# Mutations in a nanobody designed against an immunity repressor

The starting design was a 120-residue nanobody (VHH) that sat against a largely helical, hydrophobic face of its target, an immunity repressor. The structures described here, and all effects on binding, came from computational prediction and were not measured at the bench.

Target sequence: MDDYGKRFGDAVAAELRAQRARKRITFDALAAQTGLAKTTVLNYLNGHRDIPMPAFFDLCRALDVSPRAIFLAAQDAIEDQ

Starting nanobody: QVQLVESGGGLVQPGGSLRLSCAASGFTISERVISWVRQAPGEGFEWVSSILPFGIILDGDSAKGRFTTSRDDAKNTLYLQMSNLQPEDTGVYYCATNSPDGGFFSLASWGQGTQVTVSS

Residues are numbered sequentially along each chain, without an antibody numbering scheme.

In the nanobody's CDR2, L52, P53, F54, I56 and L58 covered a patch around target F8 and F71, while the backbone of I57 formed a hydrogen bond with target Q75. From CDR3, F104 and F105 converged on target F8, and framework W47 rested against target M1 and Y4. Each design was made from, and compared with, the best so far, called the incumbent. Mutations always refer to the nanobody.

## 1. P100W and F104H

In CDR3, P100 grazed target M53 and P54, while F104 nestled among target F8, V12, M53, F56 and F71. With both replaced, predicted binding was far weaker. The nanobody could not be placed reliably. Polar histidine probably suited the hydrophobic pocket poorly, although the bulky tryptophan may also have interfered.

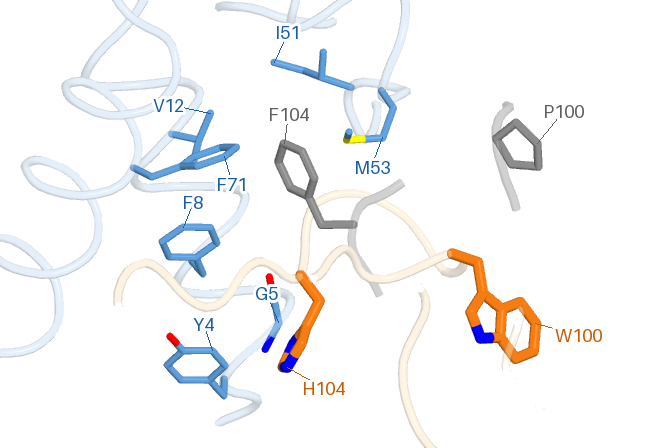
F104H and P100W, with old side chains gray, new ones orange, and target residues, including F8, V12, M53 and F71, blue. Dashes in these pictures mark polar contacts in a single prediction; the text follows the consensus of the predictions, so the two can differ.

## 2. I56V and N98P

I56 in CDR2 leaned on target F71 and L72, and N98 in CDR3 brushed target M53. This design scored far below the incumbent. V56 retained only L72, and P98 made no persistent contact. Reduced coverage of F71 may have contributed, but the two mutations' effects could not be separated.

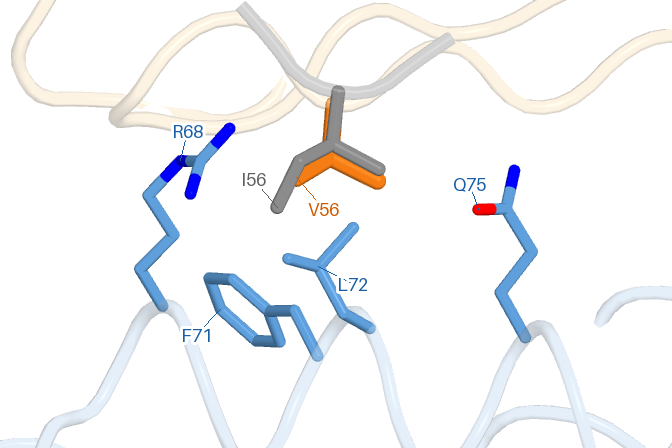
I56V beside target R68, F71, L72 and Q75.

## 3. I57Y and D101S

I57 in CDR2 bound target Q75 through its backbone, and D101 in CDR3 lay at the edge of target P52. Predicted affinity decreased. Both interactions survived, and nanobody L107 even gained contact with target M1, so the contacts did not explain the decline.

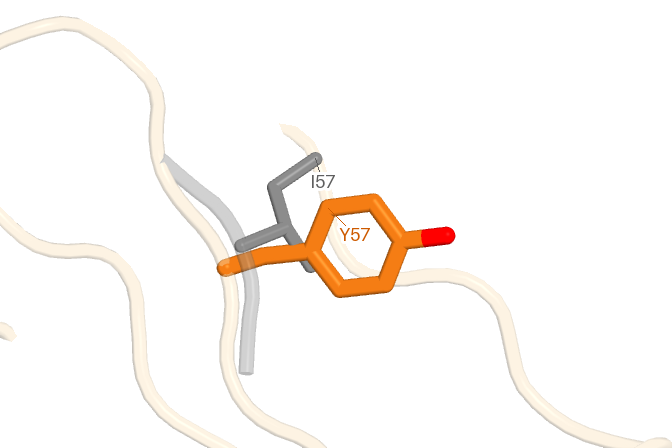
I57Y, with no target residue near enough to be drawn.

## 4. G102M and G103A

Both glycines lay in CDR3, G102 skimming target I51, P52 and M53, and G103 skimming target D50 and I51. Replacing them was predicted to be damaging. M102 lightly touched P52 and M53, A103 pressed against D50, and neither reached I51. Glycine permits backbone angles that other residues resist, which may have mattered just ahead of nanobody F104.

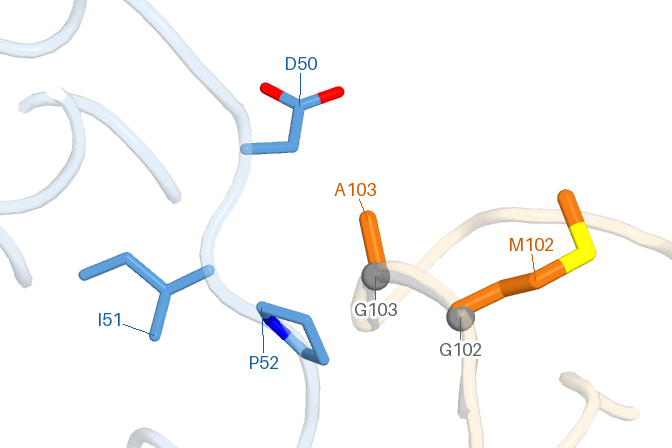
G102M and G103A near target D50, I51 and P52.

## 5. P53N and L58V

Within CDR2, P53 lay against target M53 and F71, and L58 against target Y4, F8 and Q75. The pair was predicted to destabilize the complex severely. No dependable binding geometry emerged. Asparagine brought a polar amide to a nonpolar surface and valine shortened the side chain's reach, either of which could have loosened the loop's hold.

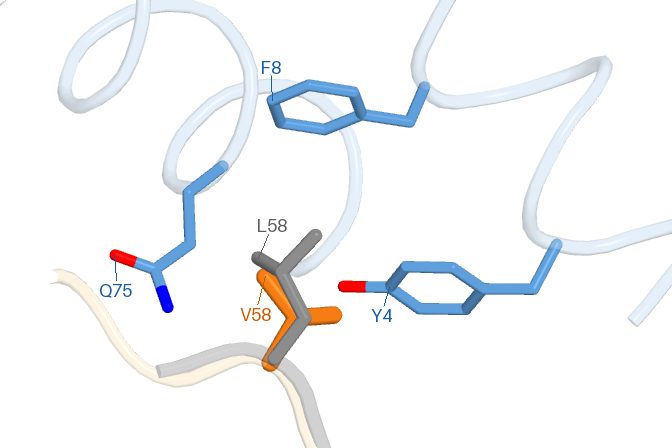
L58V, superimposed on the incumbent's pose, with target Y4, F8 and Q75.

## 6. F54I and L58P

The ring of F54 in CDR2 met target F57, P67, R68 and F71, while L58 covered target Y4, F8 and Q75. Predicted affinity fell sharply, and the nanobody's position became uncertain. Isoleucine lacks a broad aromatic face, and proline is both shorter than leucine and restrictive to the backbone, so both ends of the CDR2 patch may have suffered.

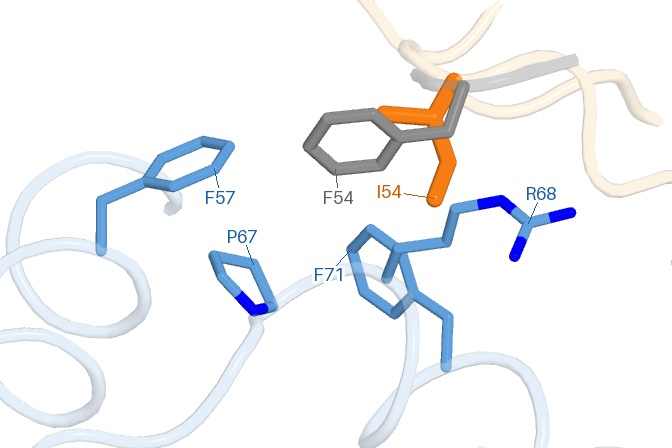
F54I, overlaid on the incumbent's pose, with target F57, P67, R68 and F71.

## 7. P53V and F54P

These CDR2 neighbors shared target F71, with P53 also touching target M53, and F54 reaching target F57, P67 and R68. The design scored well below the incumbent, by a large margin, and yielded no trustworthy docking arrangement. Moving the proline along by one position probably reshaped the turn, besides removing the aromatic ring.

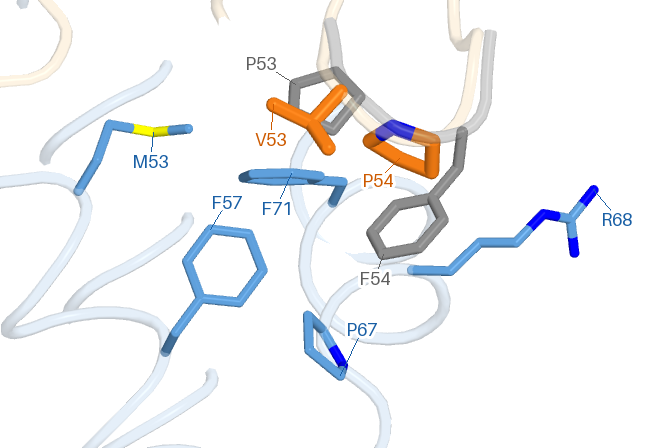
F54P and P53V, placed on the incumbent's pose, with target M53, F57, P67, R68 and F71.

## 8. D59M and F104Y

D59 in CDR2 had marginal contact with target Y4, and F104 occupied the pocket lined by target F8, V12, M53, F56 and F71. Together the mutations were predicted to be highly damaging. Y104 kept the same neighbors, M59 lost Y4, and nanobody I56 gained target R68. Burying a hydroxyl among nonpolar residues may have been costly even though the ring still fitted, but loss of the aspartate could also have been responsible.

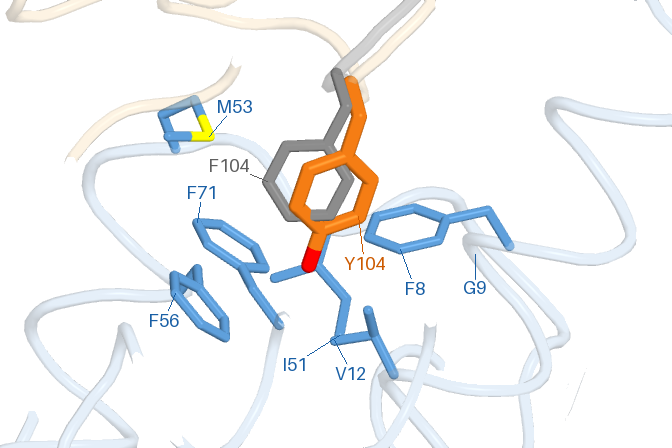
F104Y among target residues including F8, V12, M53, F56 and F71.

## 9. E31D and I57V

E31 in CDR1 just reached target M53, and I57 supplied the backbone hydrogen bond to target Q75. The design scored below the incumbent. Each mutation removed a single carbon and preserved the original interaction, leaving no evident cause at the interface.

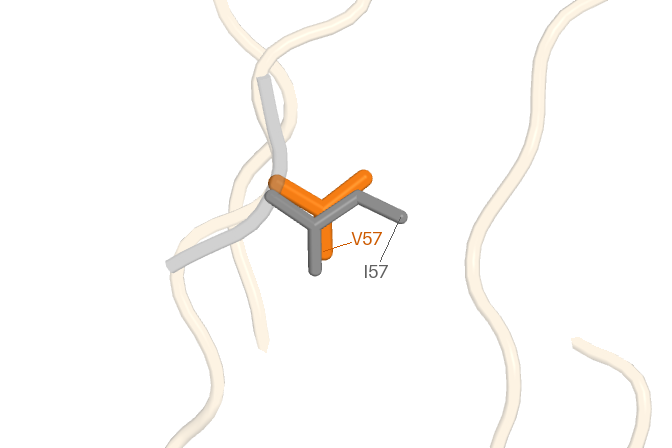
I57V, with no target residue close enough to appear.

## 10. I29V and N98P

I29 in CDR1 had no lasting contact with the target, and N98 lightly touched target M53. Predicted binding was weaker. Neither new residue engaged the target. Altered packing or loop shape within the nanobody was a possible cause, though the contacts offered little evidence.

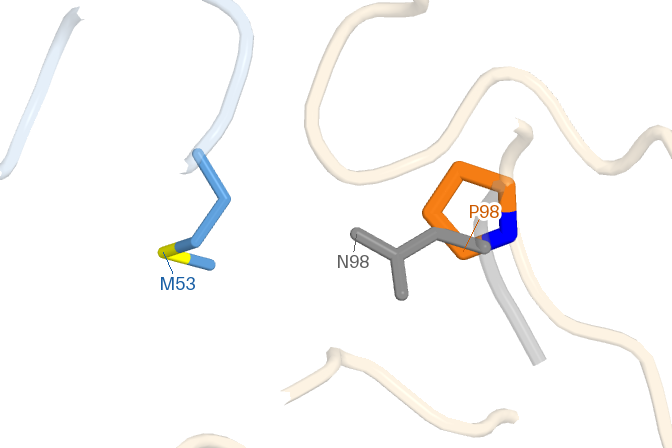
N98P near target M53.

## 11. E31D and L107F

E31 bordered target M53, while L107 in CDR3 had no consistent partner on the target. This combination was predicted to be advantageous, and it became the incumbent, carrying both mutations forward. D31 still grazed M53 and F107 made no stable contact, so the gain had no direct explanation. The phenylalanine may have supported CDR3, since E31D had brought no gain alongside I57V, but neither mutation was tested alone.

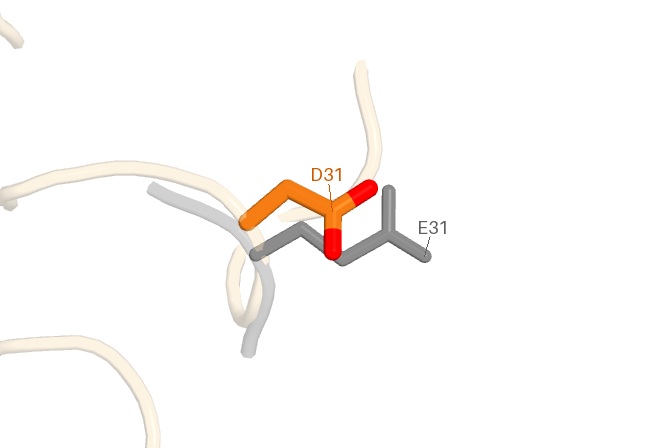
E31D, with no target residue within drawing range.

## 12. D101W and F105N

In CDR3, D101 brushed target P52, and F105 lay over target G5 and F8. Predicted affinity decreased steeply, and no well-defined complex was obtained. A helical glycine leaves a flat patch that an aromatic ring can cover, and small, polar asparagine was probably a poor substitute. The added bulk of W101 may have contributed too.

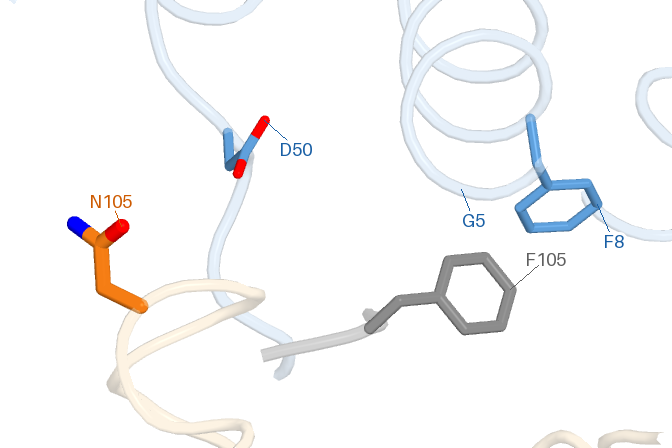
F105N, superimposed on the incumbent's pose, with target G5, F8 and D50.

## 13. P53F and N98H

Nanobody P53 fitted against target M53 and F71, and N98 sat at the fringe of that same methionine. The mutations were predicted to destabilize the complex greatly. The binding orientation was left unresolved. Polar, branched and aromatic replacements of P53 had now all fared badly, suggesting a need for proline's compact, rigid ring, although each came with a second mutation.

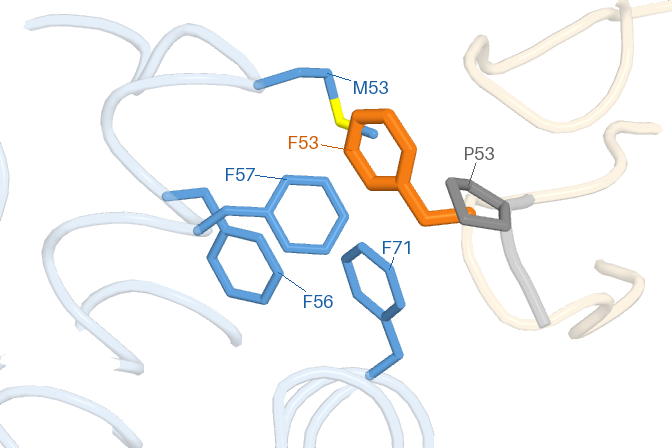
P53F, overlaid on the incumbent's pose, with target M53, F56, F57 and F71.

## 14. I56V and F107L

I56 contacted target F71 and L72, whereas F107, here returned to the original leucine, had no regular target partner. Predicted binding was much weaker, with no credible placement of the nanobody. The result was consistent with an indirect role for F107, but the simultaneous shortening of I56 prevented a firm assignment.

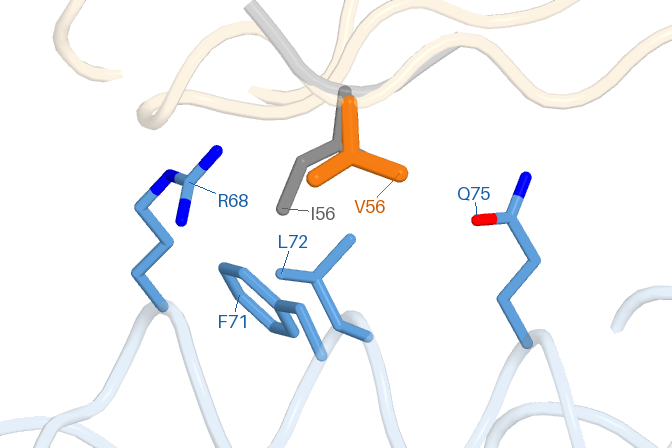
I56V, set on the incumbent's pose, with target R68, F71, L72 and Q75.

## 15. F54G and L58V

F54 spanned target F57, P67, R68 and F71, and L58 bridged target Y4, F8 and Q75. The design scored far beneath the incumbent and could not be docked with any certainty. Deleting one side chain and trimming the other probably removed too much hydrophobic surface from CDR2, in keeping with the earlier mutations at these positions.

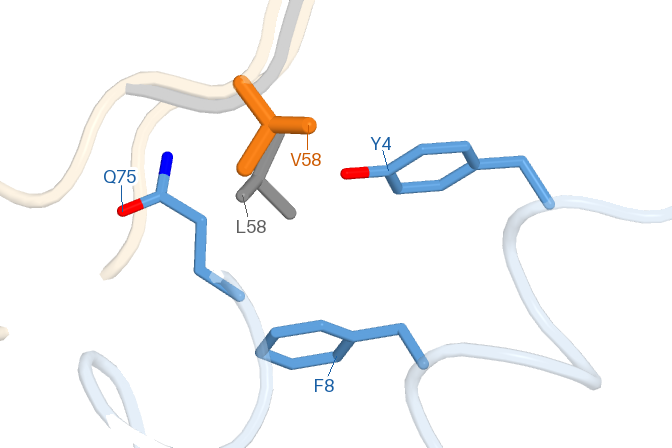
L58V, laid over the incumbent's pose, with target Y4, F8 and Q75.

## 16. N98P and S106D

In CDR3, N98 skimmed target M53, and S106 did not consistently reach the target. Predicted affinity increased, and this design became the incumbent, retaining D31 and F107. Neither P98 nor D106 held a target contact, so any benefit was presumably indirect, perhaps through the conformation of CDR3. N98P had appeared in two lower-scoring designs, so the gain may have depended on D106 or on the mutations already adopted.

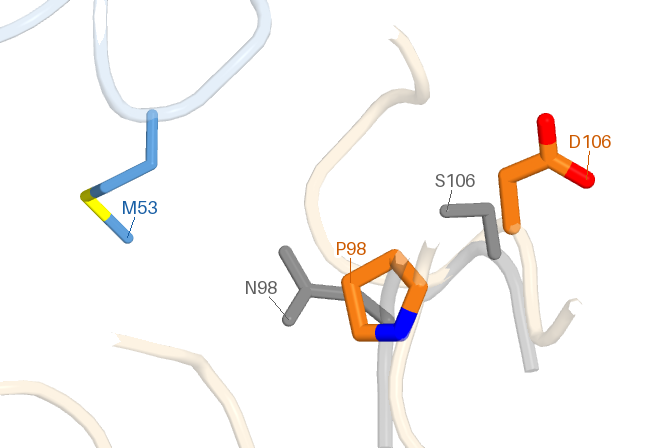
N98P and S106D, shown with target M53.

## 17. I56V and I57V

I56 rested on target F71 and L72, next to the backbone hydrogen bond from I57 to target Q75. The double mutation was predicted to be tolerated, scoring about level with the incumbent, which stayed in place. Both valines kept these interactions, although nanobody F54 lost target F71. Valine could thus serve at position 56, so its poor showing in designs 2 and 14 probably depended on the rest of the sequence.

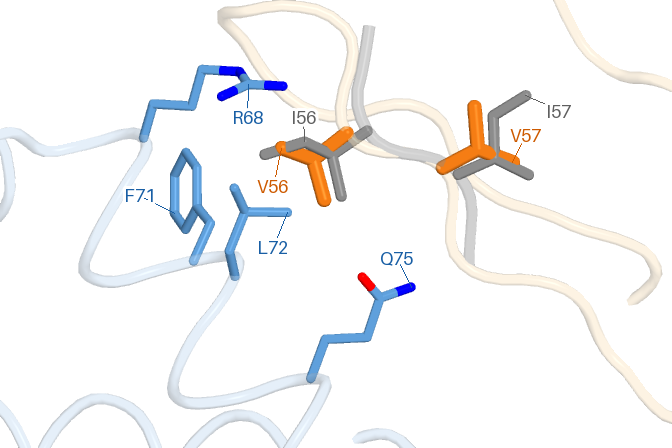
I56V and I57V with target R68, F71, L72 and Q75.

## 18. R32Y and I57V

R32 in CDR1 made no sustained target contact, and I57 was hydrogen-bonded to target Q75. Predicted binding was essentially unchanged, and the incumbent was kept. Y32 now lay against target M53, an added contact that brought no net gain. V57 preserved the hydrogen bond, as expected of an interaction made by the main chain.

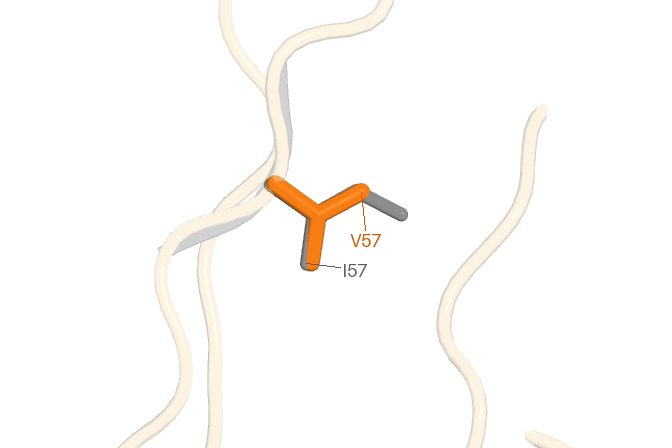
I57V, with no target residue sufficiently near to be shown.

## 19. S50D and I56T

In CDR2, S50 glanced off target M1, and I56 covered target F71 and L72. This pair was predicted to be severely damaging, and no reliable complex resulted. Threonine resembles valine in shape but carries a hydroxyl, which may have suited the nonpolar patch poorly. A charge near nanobody W47 could equally have been unfavorable.

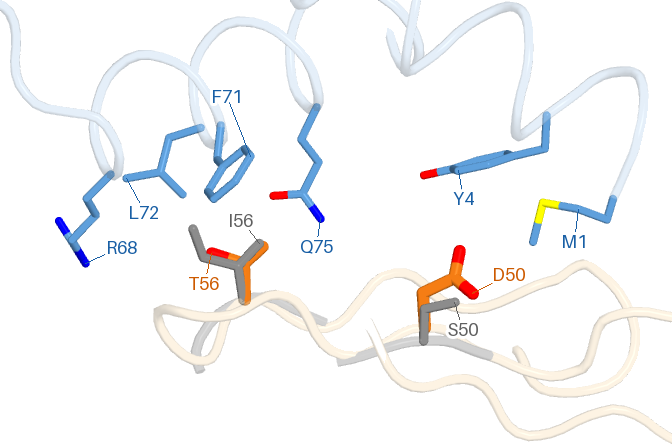
I56T and S50D, superimposed on the incumbent's pose, with target residues including M1, Y4, F71 and L72.

## The final design

The best design overall was design 16, which carried E31D, N98P, S106D and L107F and scored above the starting nanobody.

Final sequence: QVQLVESGGGLVQPGGSLRLSCAASGFTISDRVISWVRQAPGEGFEWVSSILPFGIILDGDSAKGRFTTSRDDAKNTLYLQMSNLQPEDTGVYYCATPSPDGGFFDFASWGQGTQVTVSS

Its interface was predicted with confidence and preserved the original core. In this model, nanobody P53 also reached target F57, and nanobody F105 and F107 both lay against target M1, a contact F107 had not shown when introduced.

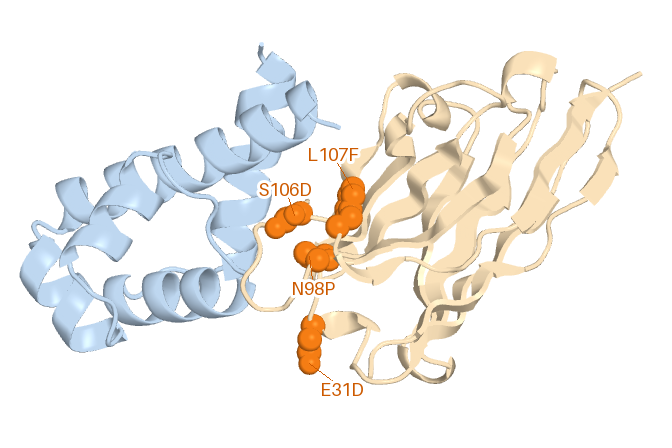
The whole final complex, with the target pale blue, the nanobody pale orange and side chains that differ from the start as orange spheres.

## What the predictions favored

The predictions favored a hydrophobic surface centered on target F8 and F71. On the nanobody, this meant phenylalanine at 104 for the pocket between them, at 105 over target G5, and at 54 beside target F57, P67 and R68. They also favored a compact proline at 53, a full-length leucine at 58, and a nonpolar branched residue at 56, where valine sufficed in one background. Position 57 contributed its backbone to target Q75. Nanobody W47 and L52 were constant contacts but were never varied.

Designs that put polar groups into this core, shrank F54 or L58, moved the CDR2 proline or replaced the CDR3 glycines all had weaker predicted binding. The predicted gains came from peripheral positions, mostly in CDR3, with the core left intact. Because mutations were always paired, these preferences remained inferences about individual residues.